# A helical minibinder against carbon monoxide dehydrogenase

The starting design is a 65-residue minibinder with two helices joined by a loop. Its target is a carbon monoxide dehydrogenase sequence, possibly a single domain, from the Bacteroidota/Chlorobiota group. All structures and binding changes here are computed, and none is confirmed by measurement.

Target: MKLEGEYTLPGRPEELFDRLQDPDVLVAAIPGCERFERLGDDTYRGVVQARLGPVQSVYTTTFRVHDMNPPHSYRLRMEGQGPGGFVQADVLMELIPQDGDHTTLRYSGEAQVGGKIARLGQRLVQAGAGVIINKGFNDLRKRILEDLDADGATAT

Starting design: SEEEKEDLKEVLIAIYAFAQIFYLALGLAAPSGNPKASEEFRKETRERLEEIEEALEKILEEASQ

Structure prediction before any mutation:
Amino acid sequence: MKLEGEYTLPGRPEELFDRLQDPDVLVAAIPGCERFERLGDDTYRGVVQARLGPVQSVYTTTFRVHDMNPPHSYRLRMEGQGPGGFVQADVLMELIPQDGDHTTLRYSGEAQVGGKIARLGQRLVQAGAGVIINKGFNDLRKRILEDLDADGATAT
Amino acid sequence: SEEEKEDLKEVLIAIYAFAQIFYLALGLAAPSGNPKASEEFRKETRERLEEIEEALEKILEEASQ
Repeated sequence: MKLEGEYTLPGRPEELFDRLQDPDVLVAAIPGCERFERLGDDTYRGVVQARLGPVQSVYTTTFRVHDMNPPHSYRLRMEGQGPGGFVQADVLMELIPQDGDHTTLRYSGEAQVGGKIARLGQRLVQAGAGVIINKGFNDLRKRILEDLDADGATAT
Repeated sequence: SEEEKEDLKEVLIAIYAFAQIFYLALGLAAPSGNPKASEEFRKETRERLEEIEEALEKILEEASQ
């Protein structure tokens, strides 16, 4: 499944492309990130706790940065694993200068999902990829409600 | 069924966890060294994750009815 999107940030690419972010800053910035630490020169490990109302789950994650071309681009390999399954992605990050001393941080890549989630909710996982890139909420909602209606009409 | 509703809950929370992981990875590599850009990234990322959380909670609530 494809992952695409962007941020627009103040500053020029040379100012933004300085070094990898301090793990402590990311722990403070990302809701639910409980632990994030550097394992090596280009490798990081983290733990996130996800909460949706009364439901909680813990996922572990590993990141690797490679193919750095300052100040233009780099690639991220990320892996996440938890009770519902795993995700693996490789994403190209591009810094594109914009008018008014802003930069577009554009990302594009592909992700693979496996385990229990892929078996039972493959259509839901694809719709969830849209949610991750900040769109597709209505599509995900429809698919979930349709599945429950069909099950409810049959089971009860 | 109850089993399908529990699987659904697990899928929804996994989607949120993947969003947290994805945005953590983006932050690792992009807005370092510029305090203004780092602040904007934090604000935008928090807003995106809050929107995702709220939407997923709403779906979870509707699925429980």

Binder helix 1 lays mostly hydrophobic side chains against the target's strands and neighbouring helices. The loop passes target Leu16 to Gln21, and helix 2 runs from target Pro10 and Tyr7 to Arg141. Each candidate is compared with the parent sequence, the best design so far.

## Helix 1 against the target's strands

The first candidate changes binder Ile13 to Asp, Phe22 to Val and Ser32 to Phe. Ile13 packs on the target's Ala50 to Ser57 stretch, Phe22 on Leu3, Met78 and Tyr107, and Ser32 hydrogen-bonds to the Arg19 backbone. The binder's predicted hold is weaker. Asp13 trades most of its packing for hydrogen bonds, Val22 has no steady partner, and Phe32 only grazes the target. Lost hydrophobic contact is a plausible cause.

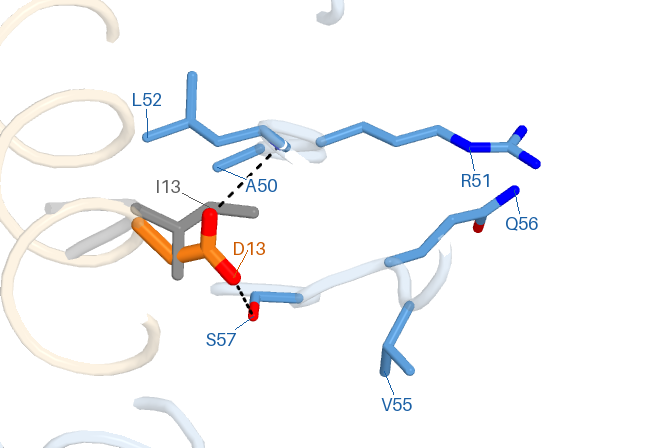
Ile13 to Asp near target Ala50, Leu52 and Ser57, with the old side chain gray, the new one orange and target residues blue. Here and below, any dashes link polar atoms that lie close in one sampled model; the text goes by what most predictions agree on, which may be fewer bonds.

Next come Val11 to Tyr, Leu28 to Tyr and Glu51 to Ile. Val11 touches target Leu124, Glu51 brushes Phe137, and Leu28 sits among Phe36, Tyr44 and Phe63, with a backbone hydrogen bond to Gln21. This variant is predicted to bind less strongly than the parent. Tyr11 keeps its contact and Ile51 reaches target Leu140, but Tyr28 loses the backbone bond, perhaps because its ring fits poorly.

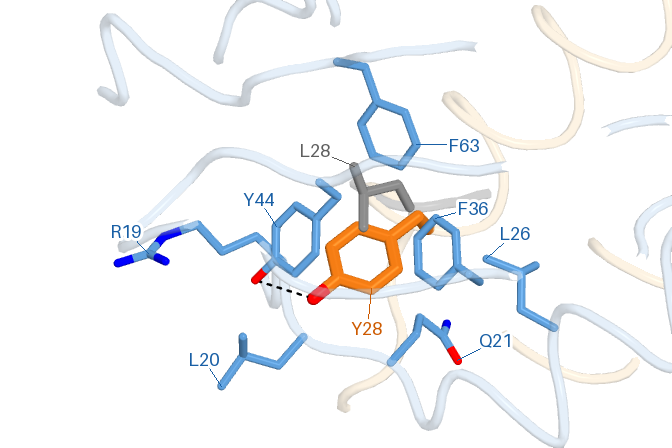
Leu28 to Tyr near target Gln21, Phe36, Tyr44 and Phe63.

Another candidate shortens Ile13 to Val, Ile21 to Val and Glu53 to Asp. Ile13 lies along target Ala50 to Ser57, Ile21 meets Val48, Thr61 and Phe63, and Glu53 skims Arg51 and Leu52. The predicted effect is weaker binding. Val13 exchanges target Arg51 and Gln56 for Leu52, while the other two keep their neighbours, so the contacts offer no clear explanation.

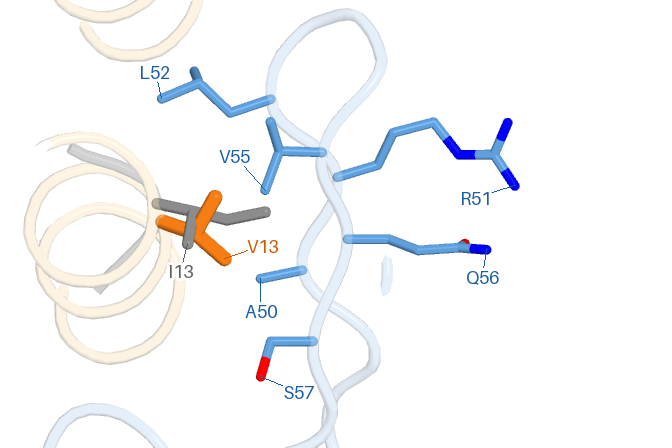
Ile13 to Val beside target Ala50, Leu52, Val55 and Ser57.

## Contacts along both helices

Phe22 to Tyr comes with Thr45 to Gln and Ile59 to Gly. In the parent, Phe22 packs around target Met78, Thr45 hydrogen-bonds to Tyr7, and Ile59 rests on Leu140, Arg141 and Ile144. The variant is dropped, as it is modelled to bind worse. Tyr22 only skims target Tyr107, and the other two lose steady contact. The added hydroxyl may not suit this greasy site, and glycine tends to destabilize helices.

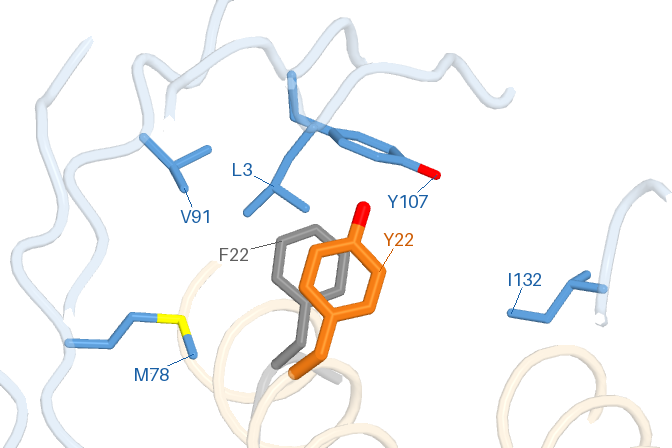
Phe22 to Tyr near target Leu3, Met78 and Tyr107.

The next substitutions are Glu4 to Gln, Ala29 to Val and Ala37 to Val. Glu4 lies near the like charge of target Asp151, while Ala29 touches Tyr74 and Ala37 touches Pro10. In predicted binding, the variant is on par with the parent, which stays. All three keep their packing partners. The charge repulsion goes, but so does position 29's backbone hydrogen bond to target Tyr74, and these effects may offset each other.

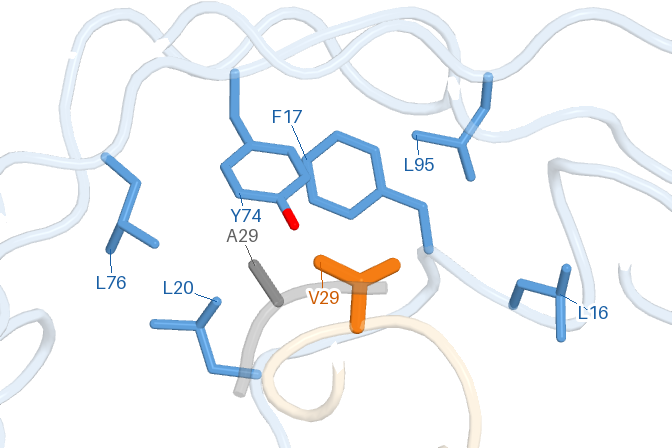
Ala29 to Val near target Leu20, Tyr74 and Leu76.

On helix 2, a candidate changes Ala37 to Gly, Phe41 to Trp and Leu56 to Tyr. The old residues pack on target Pro10, Tyr7 and Leu52, respectively. The predicted hold is far weaker. No reliable bound arrangement emerges, so crowding by the larger rings or loosening by glycine remains a guess.

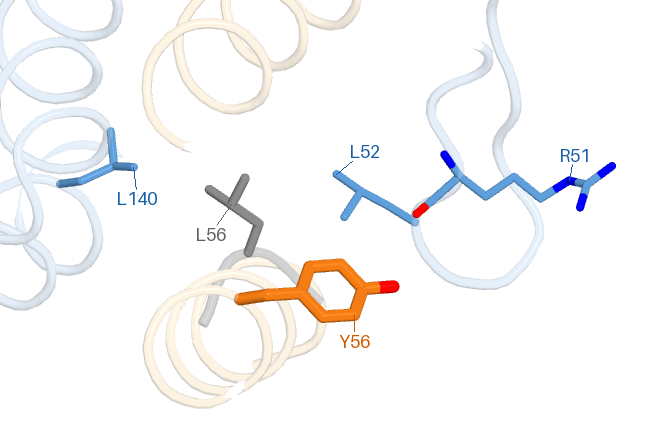
Leu56 to Tyr near target Arg51, Leu52 and Leu140, with the variant laid onto the parent's pose.

Ala14 to Ser is combined with Phe22 to Val and Arg48 to Ala. Ala14 lightly touches target Tyr59 and Ile117, Phe22 packs around Met78, and Arg48 lies on Tyr7 and bonds to the Glu6 backbone. It seems from the model that this variant binds less strongly than the parent. Ser14 hydrogen-bonds to target Tyr59, but Val22 and Ala48 make no lasting contact. Every replacement of Phe22 so far loses its packing, which suggests that the plain ring matters.

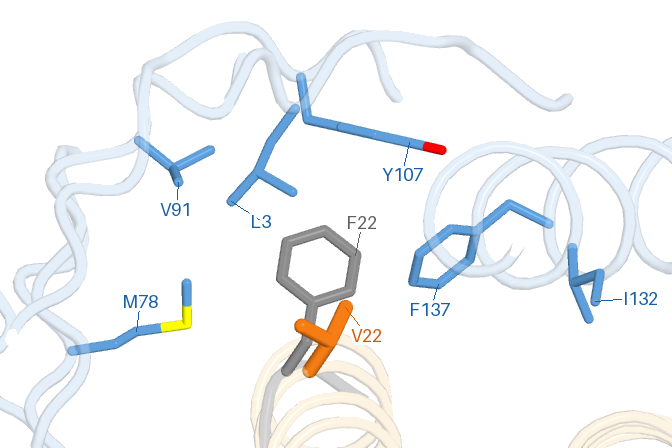
Phe22 to Val near target Leu3, Met78 and Tyr107.

## The loop end of helix 1 and its neighbours

Gly27 to Leu joins Ala29 to Val and Arg48 to Glu. Gly27 hardly reaches target Gln21 and Leu26, Ala29 touches Tyr74, and Arg48 lies on Tyr7. The predicted effect is stronger binding, and all three enter the parent sequence. Leu27 packs on target Leu26 and Ile30. Val29 adds Leu20 and Met93 while keeping the backbone bond to Tyr74, and Glu48 hydrogen-bonds to Tyr7. Filling hydrophobic space probably helps, although Val29 brought no net gain in its earlier combination.

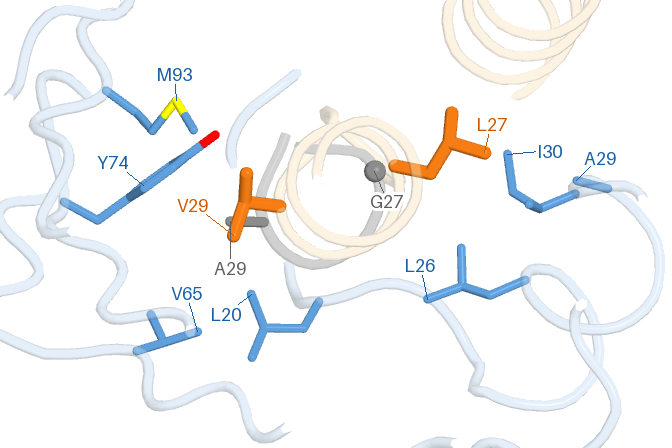
Ala29 to Val and Gly27 to Leu near target Leu20, Leu26, Ile30, Tyr74 and Met93.

From this parent come Ala14 to Tyr, Tyr16 to Phe and Gly33 to Lys. Ala14 contacts target Tyr59, Gly84 and Ile117, Tyr16 contacts Ala50 and Leu52, and Gly33 bonds backbone to backbone with Leu16. The variant is set aside for worse predicted binding. Tyr14 reaches many more residues and Phe16 adds target Arg51, but the loop bond disappears, as does binder Asp7's salt bridge to target Lys116. The extra packing apparently fails to compensate.

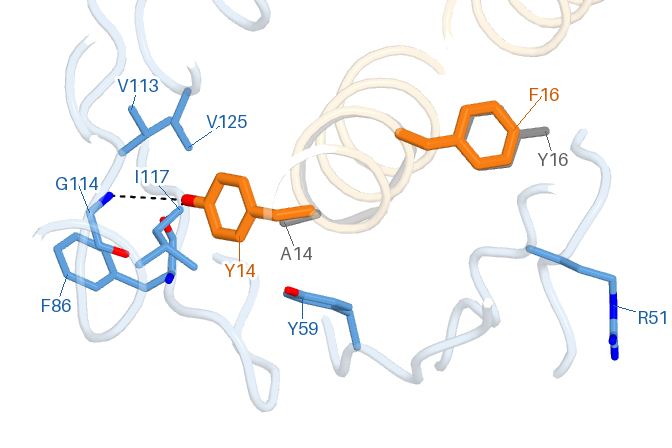
Ala14 to Tyr and Tyr16 to Phe near target Arg51, Tyr59, Phe86 and Ile117.

Leu24 to Tyr accompanies Ala25 to Ser and Glu53 to Phe. Leu24 nestles among target Leu26, Ile30, Cys33 and Phe63, Ala25 faces Phe63 and Leu76, and Glu53 skims Leu52. These are expected to make the binder far inferior to the parent. The pose shifts, and Tyr24 leaves target Phe63 to hydrogen-bond with the Ala29 backbone. Ser25 keeps its neighbours and Phe53 packs on target Leu52. Tyrosine may be too large for the leucine's site.

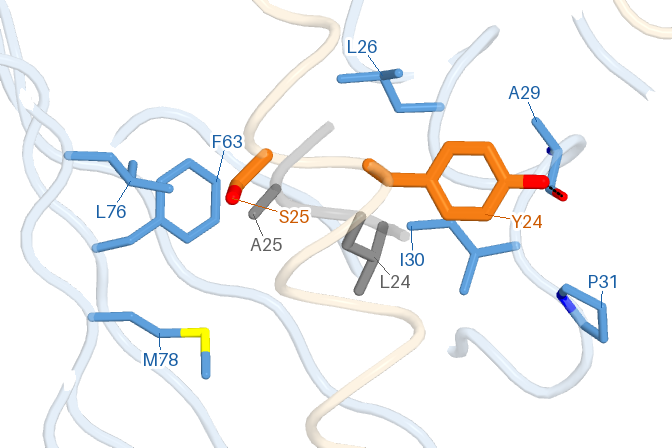
Leu24 to Tyr and Ala25 to Ser near target Ile30, Phe63 and Leu76.

## The middle of helix 1 and the far end of helix 2

A further candidate carries Ala17 to Gly, Gln20 to Arg and Ile52 to Val. Ala17 packs on target Tyr59 and Ile52 on Ile132, while Gln20 touches Ile30 and bonds to the Pro31 and Gln49 backbones. The computed hold is far weaker. Arg20 keeps those bonds but loses target Ile30, Gly17 makes only faint contact, and Val52 adds Phe137. A buried charge or a loosened helix could be responsible.

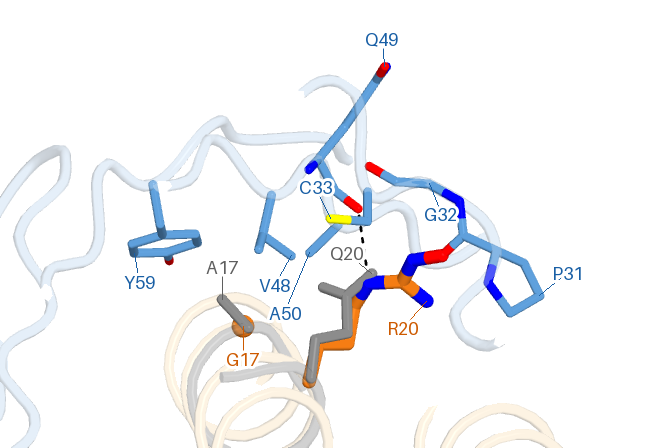
Gln20 to Arg and Ala17 to Gly near target Pro31, Gln49 and Tyr59.

Tyr16 to Ser is grouped with Leu26 to Gln and Lys58 to Tyr. Tyr16 covers target Ala50 and Leu52, binder Leu26 meets target Tyr7 and Met93, and Lys58 grazes Phe137. The variant is expected to bind much less strongly than the parent. The model finds no dependable placement, possibly because polar residues now face hydrophobic patches.

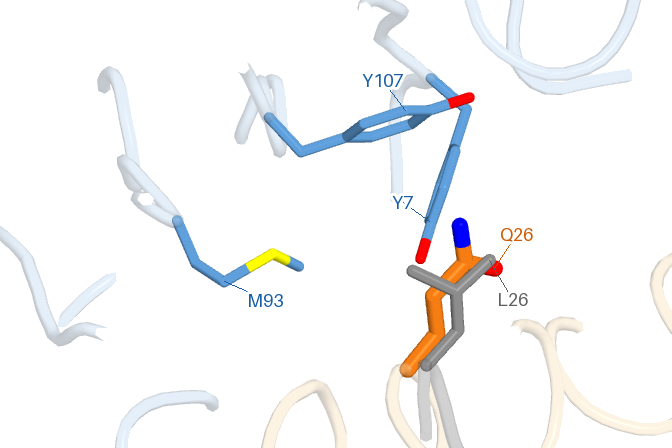
Leu26 to Gln near target Tyr7, Met93 and Tyr107.

Ile13 to Val returns alongside Lys58 to Glu. Ile13 packs on target Ala50, Leu52 and Val55 to Ser57, while Lys58 has only its faint Phe137 contact. The computed effect is stronger binding, and both substitutions are carried forward. Val13 keeps every partner except target Gln56, and Glu58 forms a salt bridge with Arg141. That charge pairing is the more plausible source of the gain, since Val13 also appeared in a candidate predicted to be weaker, but neither is tested alone.

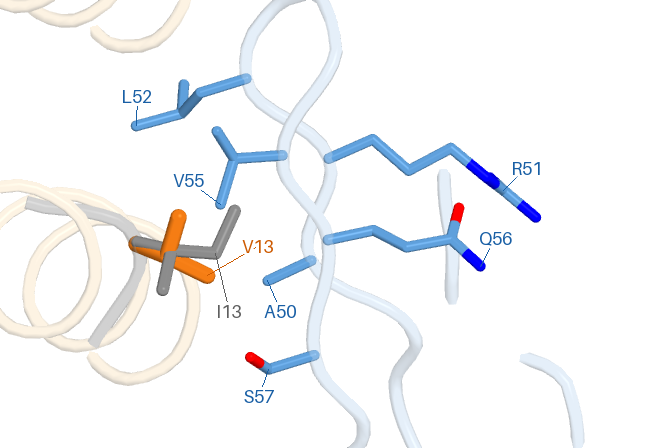
Ile13 to Val against target Ala50, Leu52, Val55 and Ser57.

## The loop and the face around target Phe63

The following candidate changes Ile21 to Ala, Ala30 to Gly and Ser32 to Gly. Ile21 packs on target Thr61 and Phe63, Ala30 has no steady partner, and Ser32 bonds to the Arg19 backbone. The variant is dropped, with far worse binding predicted. Ala21 keeps its neighbours with less bulk, the glycines scarcely touch the target, and binder Phe18 loses target Tyr59 and Phe86. An underfilled site and a floppier loop may both contribute.

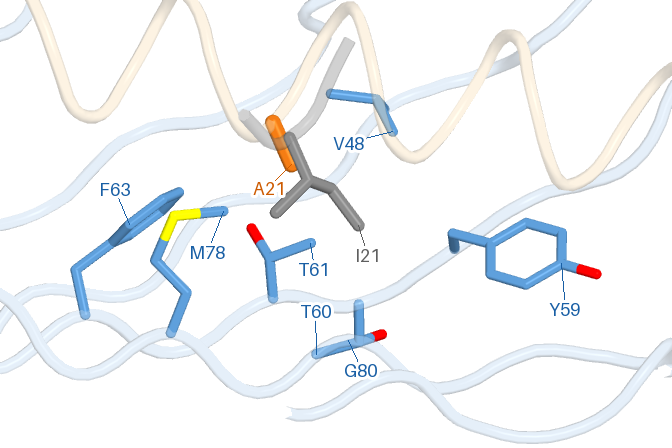
Ile21 to Ala near target Val48, Thr61 and Phe63.

Ser32 to Gly is then paired with Ala55 to Val. Ser32 bonds to target Arg19, and Ala55 rests on Phe137. The pair is predicted to leave the binder inferior to the parent. Val55 keeps its contact, while Gly32 loses the Arg19 bond and takes over binder Gly33's backbone bond to target Leu16. Serine may help anchor the loop, since each replacement loses its bond.

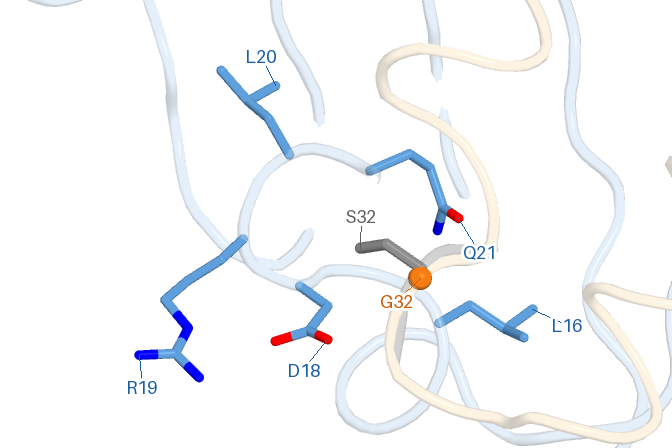
Ser32 to Gly near target Leu16, Asp18 and Arg19.

Asp7 to Asn and Val11 to Ala are combined with Leu24 to Tyr. Asp7 forms a salt bridge with target Lys116, Val11 packs on Lys116 and Ile117, and Leu24 sits between Ile30 and Phe63. The predicted hold is far weaker. Asn7 and Ala11 retain only faint contact. Tyr24 finds new backbone bonds but again leaves target Phe63, and binder Gln20 loses its bond to target Gln49, consistent with crowding.

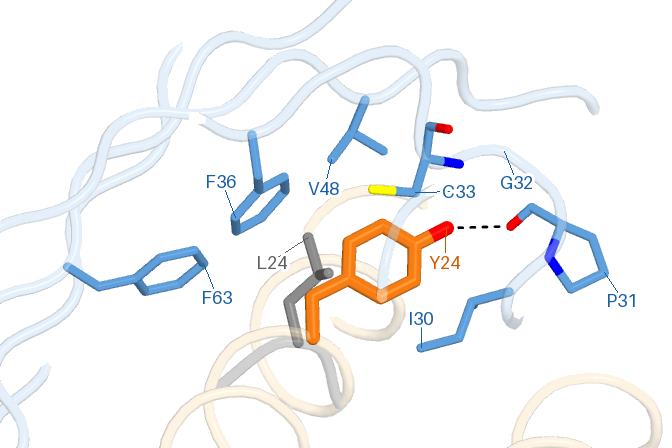
Leu24 to Tyr near target Ile30, Pro31, Cys33 and Phe63.

Ala25 to Tyr comes with Arg46 to Phe and Glu51 to Leu. Ala25 faces target Phe63, Leu76 and Met78, Arg46 bonds to the target's Ala28 and Ala29 backbones, and Glu51 touches Phe137. This variant is modelled to bind much less strongly than the parent. Tyr25 bonds to the target Thr62 backbone but loses Leu76, Phe46 cannot make arginine's hydrogen bonds, and Leu51 loses contact. Together with the serine result, this hints that position 25 suits a small nonpolar residue.

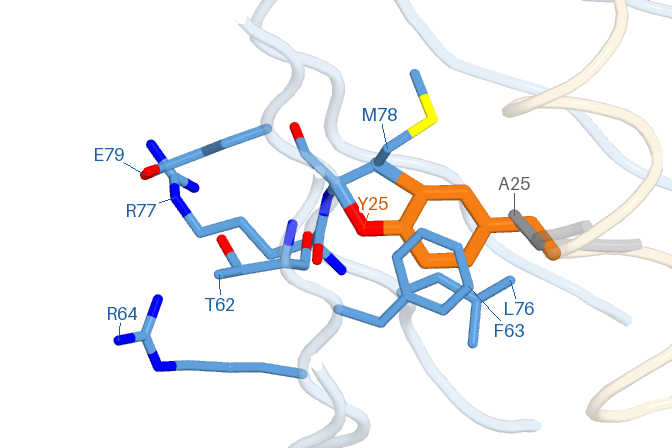
Ala25 to Tyr near target Thr62, Phe63, Leu76 and Met78.

## The whole interface

The best design carries Ile13 to Val, Gly27 to Leu, Ala29 to Val, Arg48 to Glu and Lys58 to Glu. It is predicted to bind far better than the starting design, with a confidently modelled interface.

Final design: SEEEKEDLKEVLVAIYAFAQIFYLALLLVAPSGNPKASEEFRKETREELEEIEEALEEILEEASQ

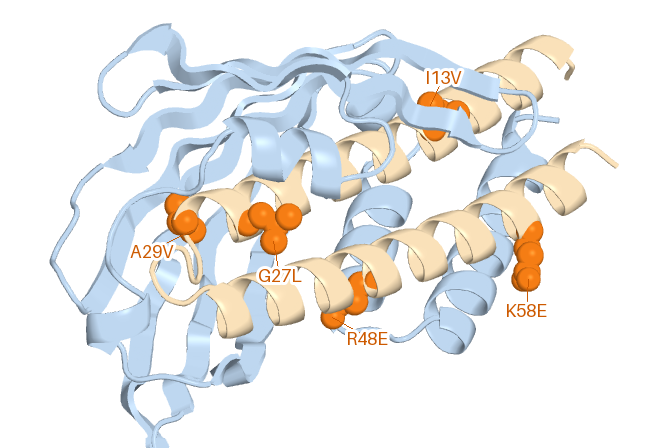
The final complex, with the target pale blue, the binder pale orange and side chains that differ from the start as orange spheres.

The predictions favor a closely fitted hydrophobic face on binder helix 1, although grouped substitutions leave each position's share uncertain. That face has aromatic rings at 16, 18 and 22, aliphatic side chains at 13, 21, 24 and 26 to 29, and alanine at 17 and 25. Around it, the models favor hydrogen bonds from binder Gln20, Ser32, Gly33 and Arg46 to the target backbone. They also favor acids opposite the target's basic residues: Asp7 with Lys116, Glu44 and Glu48 with Lys135, and Glu58 and Glu62 with Arg141.

The predictions argue against tyrosine at binder positions 14, 24, 25 or 28, shrinking Ile21, replacing Phe22 or Ser32, making the hydrophobic face polar, and adding glycine to the helices. Extra contacts seem to help only when the existing packing and polar anchors largely survive.